Biochemist: The target is a bacterial plasmid stabilization protein: MDKIEKVLKRLSERERDVIKQVLTKLVTGDTKDLHIRKLKGREDIFRVRKGNIRIIYRVEKDSVFVLKIDRRREDTYKF

The starting nanobody, numbered sequentially along its chain, is: DVQLVESGGGLVQAGGSLRLSCAASGFTTYLFQMYWGRQAPGKGREWVSGIHDFLDSTAYASSVKGRFTISRDNAKNTLYLQMNNLKPEDTALYYCVKPQEFRIFLNSPPPENSYWGQGTQVTVSS

Co-folded model of the target and the binder:
């Protein structure tokens, strides 16, 4: 099973909706309210965060390729 | 393994309709960008229509817009192309196409390294 497919299937419907909103904004170019950072050492790879969701993606001309989707663990106080 | 099996092609008179199906296995169709492509005799491959259900988006080549409708049945993991008002220039071998990577743009051709099925022949007589 594809790595992105595995993550999407494990997430809640609400978490998938967050990812859909972020990806839709990336597609439409409406990115001004997204927390986007360029990855160190790569001009074409970016990270975007929304809540506890993090998406790593590559931009190549007019295409966006999702490389990784991570979820932070549920809020737990550190010792 | 990704497998794509097209069906529903045939011989039809101009102005007629056909519905193509693509049975997919090895991945979940609604999570990935998918396309219908075609190749007429002696010509290169061209994209026809694309869908990304997860992002609620569809796209059509200008030559088929308004006549063709791409859709999907999630329960059957099957992609469809409803073709109406067929023309002789629609005669081609039609392919189901799945990009290898999780790609989110639909307004450009599928990548060269995409998976292509064996195709189903559509022949439109005048």
């Amino acid at each position: 099973m594809d790595k992105i497919e595995k993550v999407l299937k494990r997430l809640s419907e609400r978490e998938r909706d967050v990812i859909k909103q972020v990806l839709t904004k990336l597609v439409t170019g409406d990115t001004k309210d997204l927390h986007i950072r360029k990855l160190k050492g790569r001009e074409d790879i970016f990270r975007v965060r929304k809540g506890n969701i993090r998406i790593i993606y590559r931009v190549e001309k007019d295409s966006v390729f999702v490389l990784k989707i991570d979820r932070r663990r549920e809020d737990t106080y550190k010792f | 393994d990704v497998q794509l099996v097209e069906s529903g092609g045939g011989l039809v008179q101009a102005g007629g309709s056909l519905r193509l199906s693509c049975a997919a296995s090895g991945f979940t169709t609604y999570l990935f960008q998918m396309y219908w492509g075609r190749q007429a005799p002696g010509k290169g491959r061209e994209w026809v229509s694309g869908i990304h259900d997860f992002l609620d988006s569809t796209a059509y080549a200008s030559s088929v817009k308004g006549r063709f409708t791409i859709s999907r049945d999630n329960a059957k993991n099957t992609l469809y192309l409803q073709m109406n008002n067929l023309k002789p220039e629609d005669t081609a071998l039609y392919y189901c196409v799945k990009p290898q990577e999780f790609r989110i743009f639909l307004n450009s051709p599928p990548p060269e390294n995409s998976y292509w099925g064996q195709g189903t022949q559509v022949t439109v007589s005048s």

Structural biologist: All structures and outcomes here are predictions from assessing computer-modelled interfaces, not measurements.

Biochemist: The first variant makes the changes E101->Y and R103->S in the nanobody's CDR3. How does it fare?

Structural biologist: It ranks lower, so the starting design remains the baseline. E101 forms a salt bridge with the target's R58 and lies against F65, whereas tyrosine only grazes D2. Serine at 103 keeps contact with the target's F65 but loses arginine's hydrogen bond to S63. The missing charge pair is a plausible cost, though the changes come together.

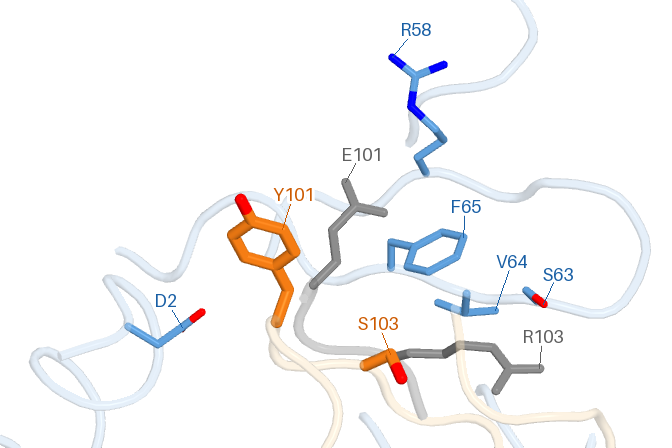
R103->S and E101->Y near target R58, S63 and F65, with old side chains gray, new ones orange and target residues blue. These views use one predicted model apiece and draw its polar contacts as dashes; only those that persist from model to model count as bonds in the text.

Biochemist: What about F32->V in CDR1 with I104->G in CDR3?

Structural biologist: That ranks lower and is dropped, with no reliable binding pose predicted. In the baseline, F32 rests against the target's D2 and E5. I104 covers the target's L23, V27 and V64, and its backbone hydrogen-bonds to that of V64. Glycine removes the hydrophobic side chain and adds flexibility, which may loosen that strand pairing.

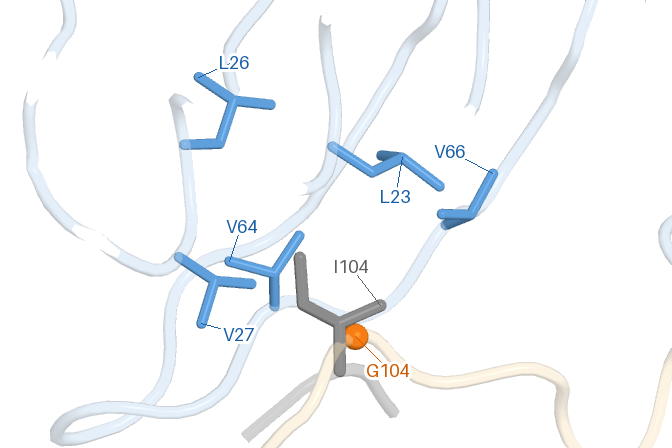
I104->G beside target L23, V27 and V64.

Biochemist: And L31->D in CDR1 with D56->Y in CDR2?

Structural biologist: The pair ranks far lower and yields no trustworthy pose. L31 lies against E5, L8 and K9 on a target helix, so aspartate would put a negative charge beside a leucine and a glutamate. Tyrosine at 56 also gives up a salt bridge to the target's K20. I suspect position 31, but neither change is isolated.

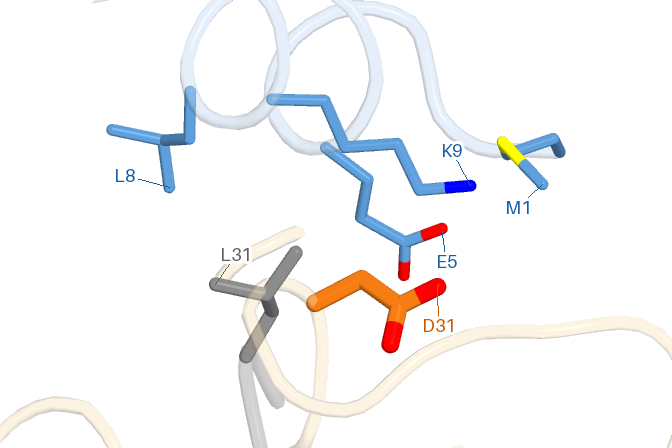
L31->D beside target E5, L8 and K9.

Biochemist: Suppose CDR1 takes L31->F and F32->Y.

Structural biologist: The ranking is about the same, and the baseline stays. F31 touches the same target residues as leucine: E5, L8 and K9. Y32 keeps its contacts with the target's D2 and E5 and adds a hydrogen bond to E5. Both rings appear to fit, without a clear net gain.

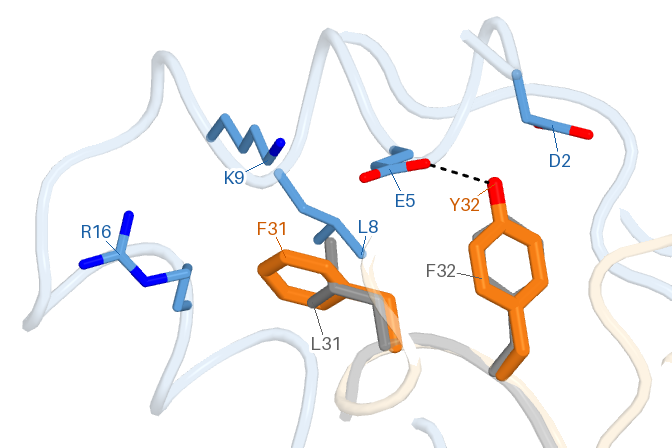
L31->F and F32->Y near target D2, E5, L8 and K9.

Biochemist: How does L31->F do alongside F102->Y in CDR3?

Structural biologist: This variant ranks higher and becomes the baseline. F31 keeps the target's L8 and K9 and now reaches R16 instead of E5. Y102 loses contact with the target's L23 but retains I4, L8 and V66, including the backbone hydrogen bond to V66. The two rings may fit around L8 better together, though neither can take sole credit.

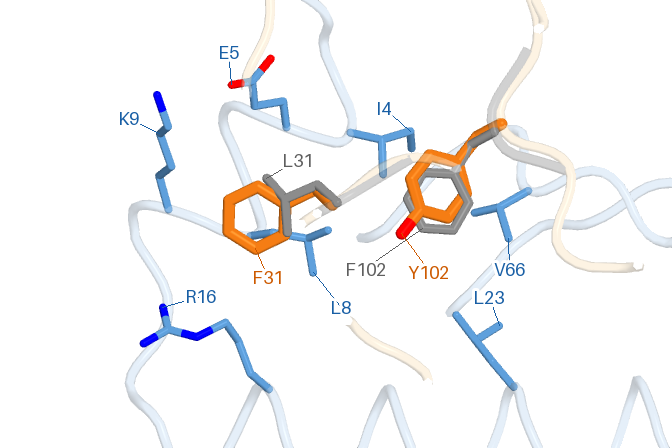
F102->Y and L31->F near target I4, L8, K9, R16 and V66.

Biochemist: From there, what do F31->T and the CDR2 change L55->V do?

Structural biologist: They rank far lower, and the complex can't be modelled with confidence. F31 spans the target's L8, K9 and R16, while L55 sits against its K20 and L23. Both replacements are shorter and branch close to the backbone. Threonine in particular probably cannot cover the surface that the ring does.

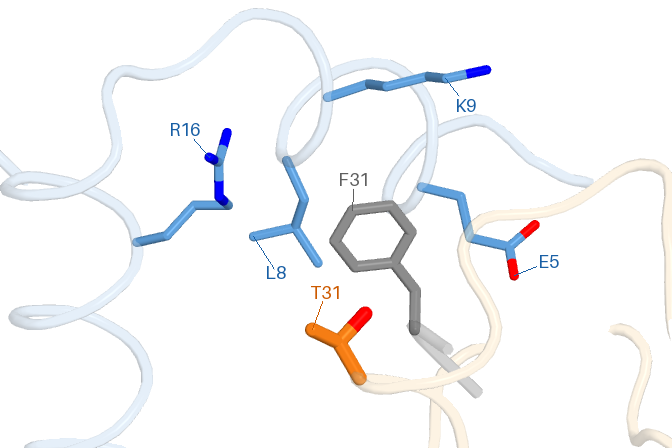
F31->T near target L8, K9 and R16.

Biochemist: What happens with F31->V and I104->S?

Structural biologist: Again the variant ranks far lower, without a dependable pose. Valine is hydrophobic but has less reach than phenylalanine, and serine puts a small polar group where I104 meets the target's L23, V27 and V64. Thinning the packing at both sites is the likely problem.

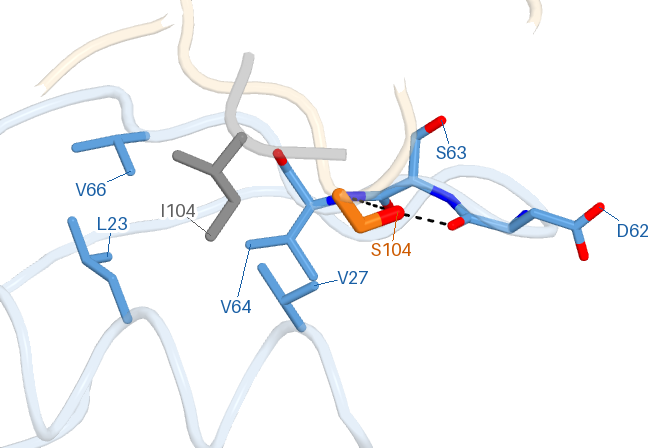
I104->S near target L23, V27 and V64.

Biochemist: Next are F27->W in CDR1 and R103->K.

Structural biologist: That combination ranks far lower. Either ring at 27 only brushes the target's E5. K103 lies against the target's S63 and F65 but lacks arginine's hydrogen bond to S63. Elsewhere, the binder's F54 gains contact with L23, but its T28 loses a hydrogen bond to K9 and its F32 leaves D2 and E5. The bulkier tryptophan may be displacing CDR1.

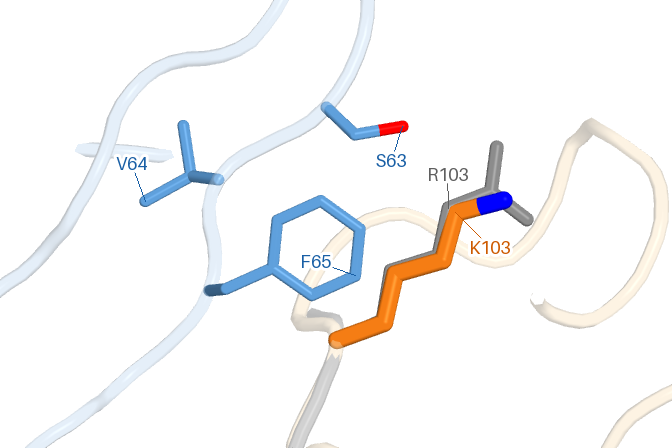
R103->K beside target S63, V64 and F65.

Biochemist: How about I104->R and F105->P, neighbors in CDR3?

Structural biologist: They rank far lower, with no credible pose. Arginine would bring a charge into the hydrophobic patch that I104 covers. Proline removes the ring that touches the target's V27 and D62, and it constrains the backbone next to the pairing with V64. Either could unsettle the loop.

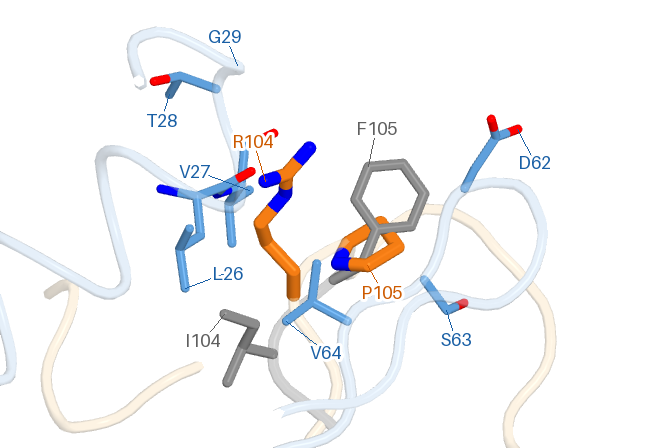
I104->R and F105->P laid onto the earlier design's pose, near target V27, D62 and V64.

Biochemist: And E101->K with Y102->R?

Structural biologist: This also ranks far lower, and its placement on the target is uncertain. Lysine replaces the acidic partner of the target's R58 with a like charge. Arginine replaces a ring nestled among the target's I4, L8 and V66. Repulsion and lost hydrophobic packing are both reasonable explanations.

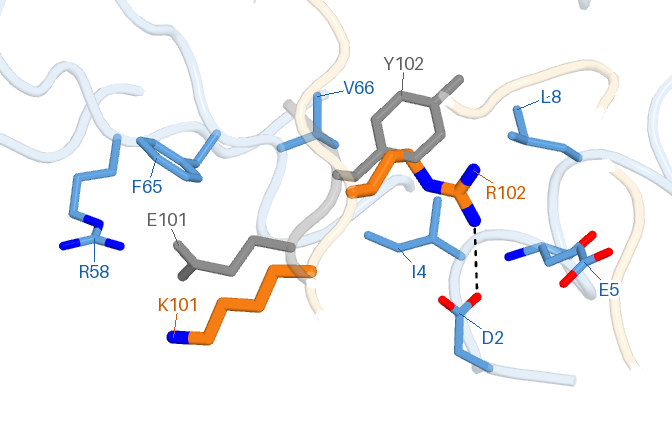
Y102->R and E101->K near target I4, L8, R58 and V66.

Biochemist: What comes of F31->Y with F54->D in CDR2?

Structural biologist: It ranks far lower, and no convincing pose emerges. F54 lies across the target's L8, R16, I19 and K20. Aspartate might seem to suit the two basic residues, but it cannot cover the leucine and isoleucine. That looks more disruptive than adding a hydroxyl at 31, although the pair doesn't separate them.

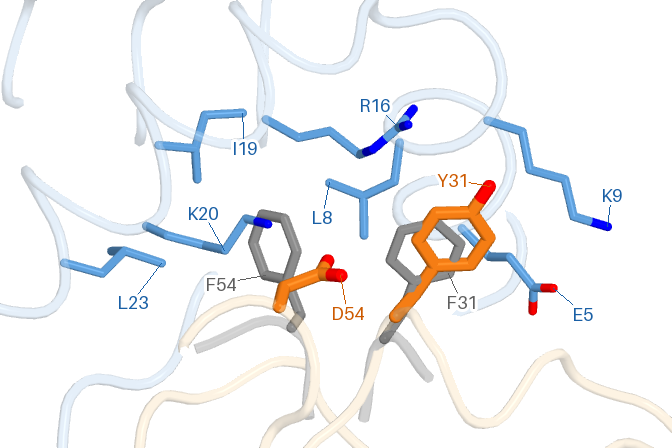
F54->D and F31->Y near target L8, R16, I19 and K20.

Biochemist: How do Y102->F and I104->V compare with the baseline?

Structural biologist: They rank lower, so Y102 and I104 stay. F102 regains the target's L23, valine touches the same residues as isoleucine, and both backbone hydrogen bonds survive. The contacts don't explain the drop, though valine may fill its space less completely.

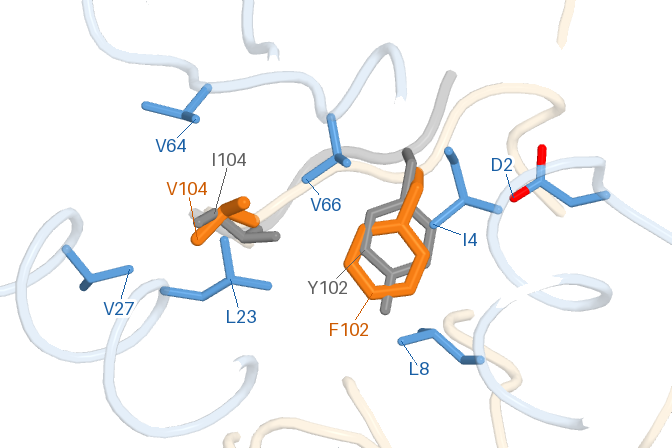
Y102->F and I104->V near target L8, L23, V27, V64 and V66.

Biochemist: What about S57->R in CDR2 with R103->I?

Structural biologist: The variant ranks higher, and both changes enter the baseline. S57 has no lasting target contact, whereas arginine reaches V27, presumably with its long aliphatic stem. I103 gives up the hydrogen bond to the target's S63 but stays against F65, a suitable neighbor for a hydrophobic side chain. The binder's L106 also gains V27, while F105 loses D62. Better coverage of the target's V27 may contribute.

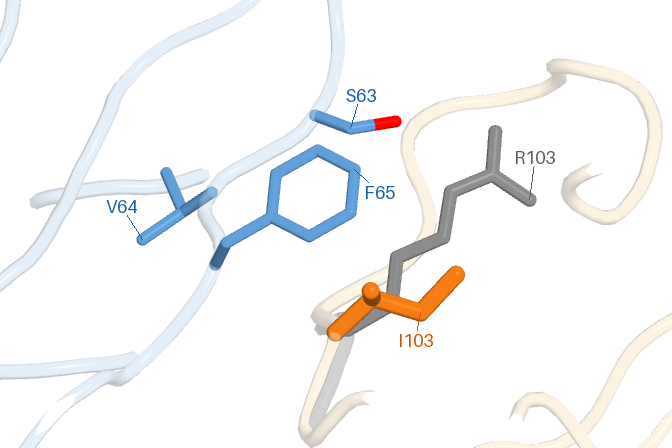
R103->I beside target S63, V64 and F65.

Biochemist: On that baseline, what follows from F27->L and I103->S?

Structural biologist: A far lower ranking. L27 has no stable target contact, and S103 still touches F65. New contacts appear, including a salt bridge from the binder's K98 to E5. However, the binder's T28 loses its backbone hydrogen bond to E5 and its bond to K9, and F32 leaves D2. Both replacements of F27 coincide with disturbed CDR1 contacts, suggesting that it supports the loop's shape.

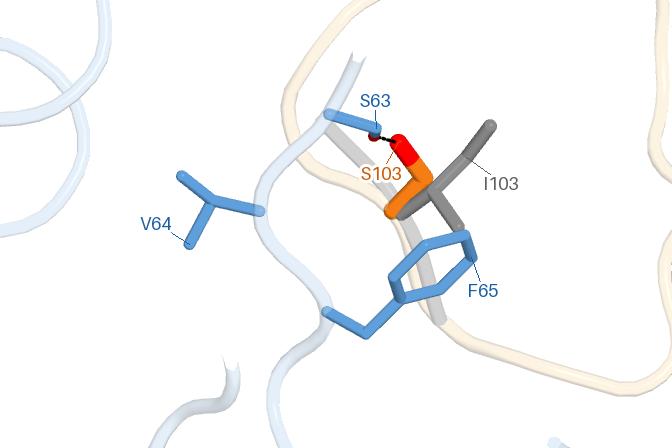
I103->S beside target S63, V64 and F65.

Biochemist: And F31->D with L106->R in CDR3?

Structural biologist: It ranks far lower. D31 forms salt bridges with the target's K9 and R16 and still touches L8, but sits close to the like-charged E5. R106, replacing a leucine against the target's V27 and D62, contacts V27 and T28 and hydrogen-bonds to their backbones and that of D62. These added polar contacts apparently don't make up for the repulsion and the lost hydrophobic side chains.

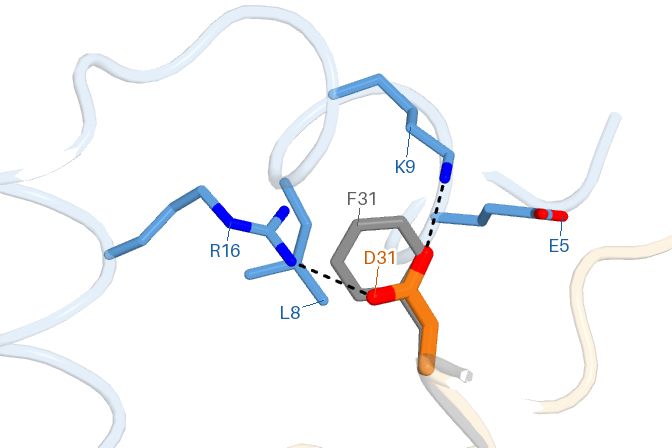
F31->D among target E5, L8, K9 and R16.

Biochemist: What do T28->N in CDR1 and F105->S do?

Structural biologist: Together they rank higher and form the new baseline. N28 keeps the backbone hydrogen bond to the target's E5 but loses threonine's other bonds to E5 and K9. By this stage F105 has no consistent target contact, while serine hydrogen-bonds to the target's S63. Swapping an idle ring for a small polar partner could explain the gain.

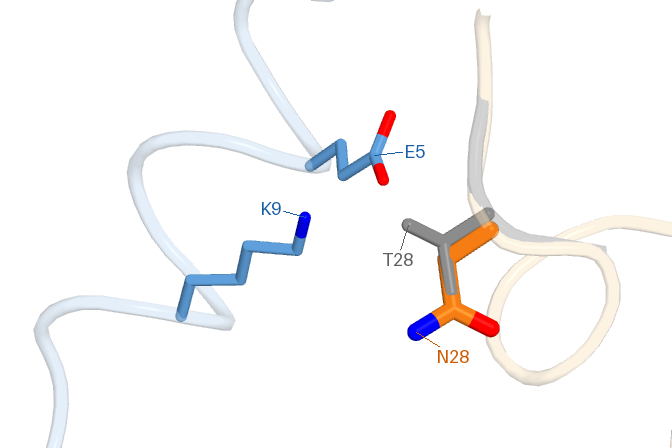
T28->N near target E5 and K9.

Biochemist: What if N28->T is combined with F32->Y?

Structural biologist: It ranks about level, so N28 and F32 remain. Threonine restores its hydrogen bonds to the target's E5 and K9, and Y32 bonds to D2 and E5. The binder's F31 also gains E5, and F54 makes a backbone hydrogen bond to K20. Exposed polar groups already bond to water, which may be why the extra bonds bring no clear benefit.

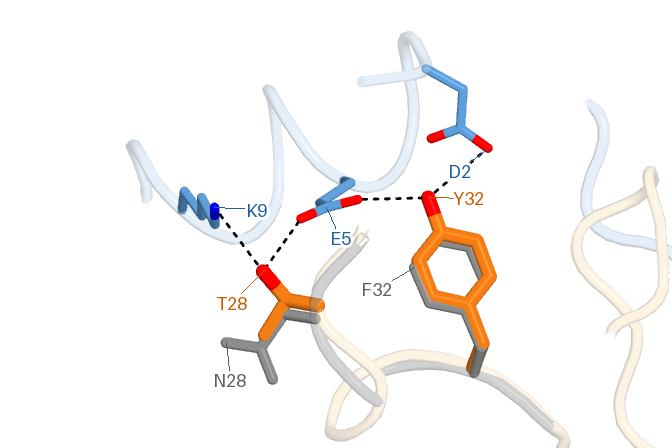
F32->Y and N28->T near target D2, E5 and K9.

Biochemist: How does D56->N with I103->S fare?

Structural biologist: The ranking hardly moves, and the baseline is kept. Asparagine loses the salt bridge to the target's K20 and finds no regular partner. S103 keeps the target's F65 but not S63. Both positions seem tolerant, which points toward F27->L as the main cost when it accompanies I103->S, although the baselines differ.

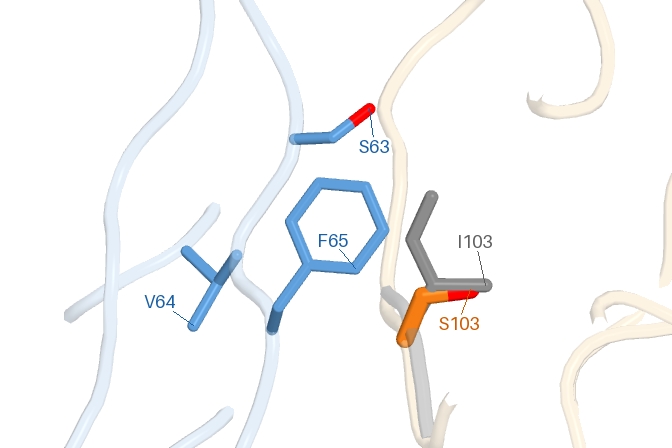
I103->S next to target S63 and F65.

Biochemist: And L55->A with D56->Q?

Structural biologist: That ranks much the same and isn't adopted. Alanine only skims the target's K20 and T24, where leucine rests on K20 and L23. Q56 lies against K20 without a salt bridge, and the binder's L106 picks up D62. This part of CDR2 seems forgiving, so the drop with F31->T and L55->V more likely comes from position 31.

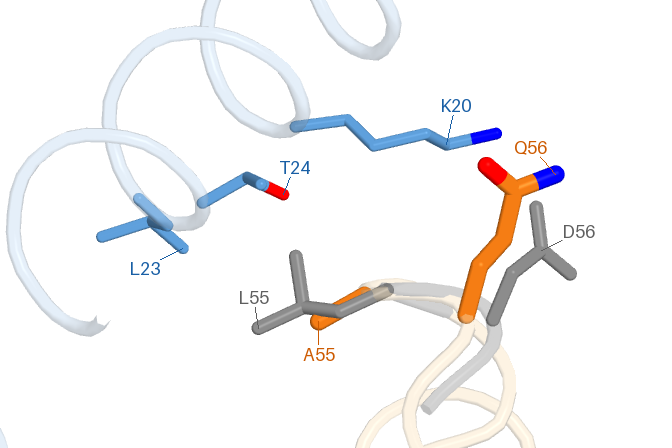
L55->A and D56->Q near target K20, L23 and T24.

Biochemist: Which design is best overall?

Structural biologist: The baseline carrying T28->N, L31->F, S57->R, F102->Y, R103->I and F105->S. It ranks far higher than the start, and its interface is predicted with confidence. Its sequence is: DVQLVESGGGLVQAGGSLRLSCAASGFNTYFFQMYWGRQAPGKGREWVSGIHDFLDRTAYASSVKGRFTISRDNAKNTLYLQMNNLKPEDTALYYCVKPQEYIISLNSPPPENSYWGQGTQVTVSS

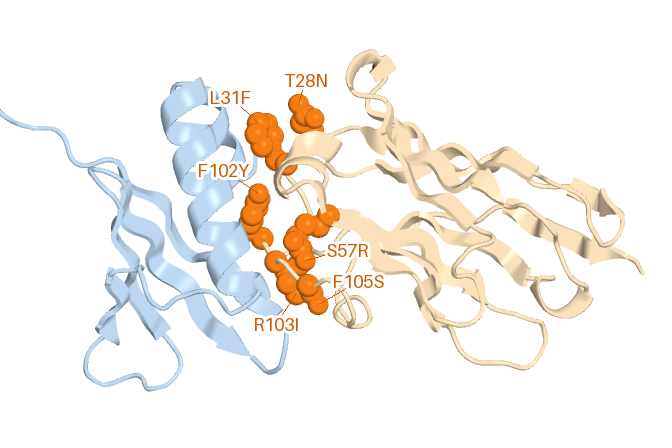
The whole final complex, with the target pale blue, the binder pale orange and side chains that differ from the start as orange spheres.

Biochemist: So what does this target want from a binder?

Structural biologist: The predictions favor hydrophobic coverage of its helices, with CDR3 paired along its strand. That means phenylalanine at binder position 31 against L8 and K9, phenylalanine at 54 over L8, R16, I19 and K20, and an aromatic at 102, tyrosine in the best design, among I4, L8 and V66. Isoleucine at 104 covers L23 and V27, and the backbones of 102 and 104 bond to V66 and V64.

Around that core, they favor keeping E101 opposite the target's R58 and F27 as a likely support for CDR1. Arginine at 57 and leucine at 106 meet the target's V27, and serine at 105 bonds to S63. Positions 55, 56 and 103 allow some variety, as do asparagine or threonine at 28 and either phenylalanine or tyrosine at 32.

Since all changes come in pairs, these individual preferences are inferences. The predictions argue against small or charged residues at 31, 54 and 104, positive charges at 101 and 102, and giving up hydrophobic packing just to add hydrogen bonds or salt bridges.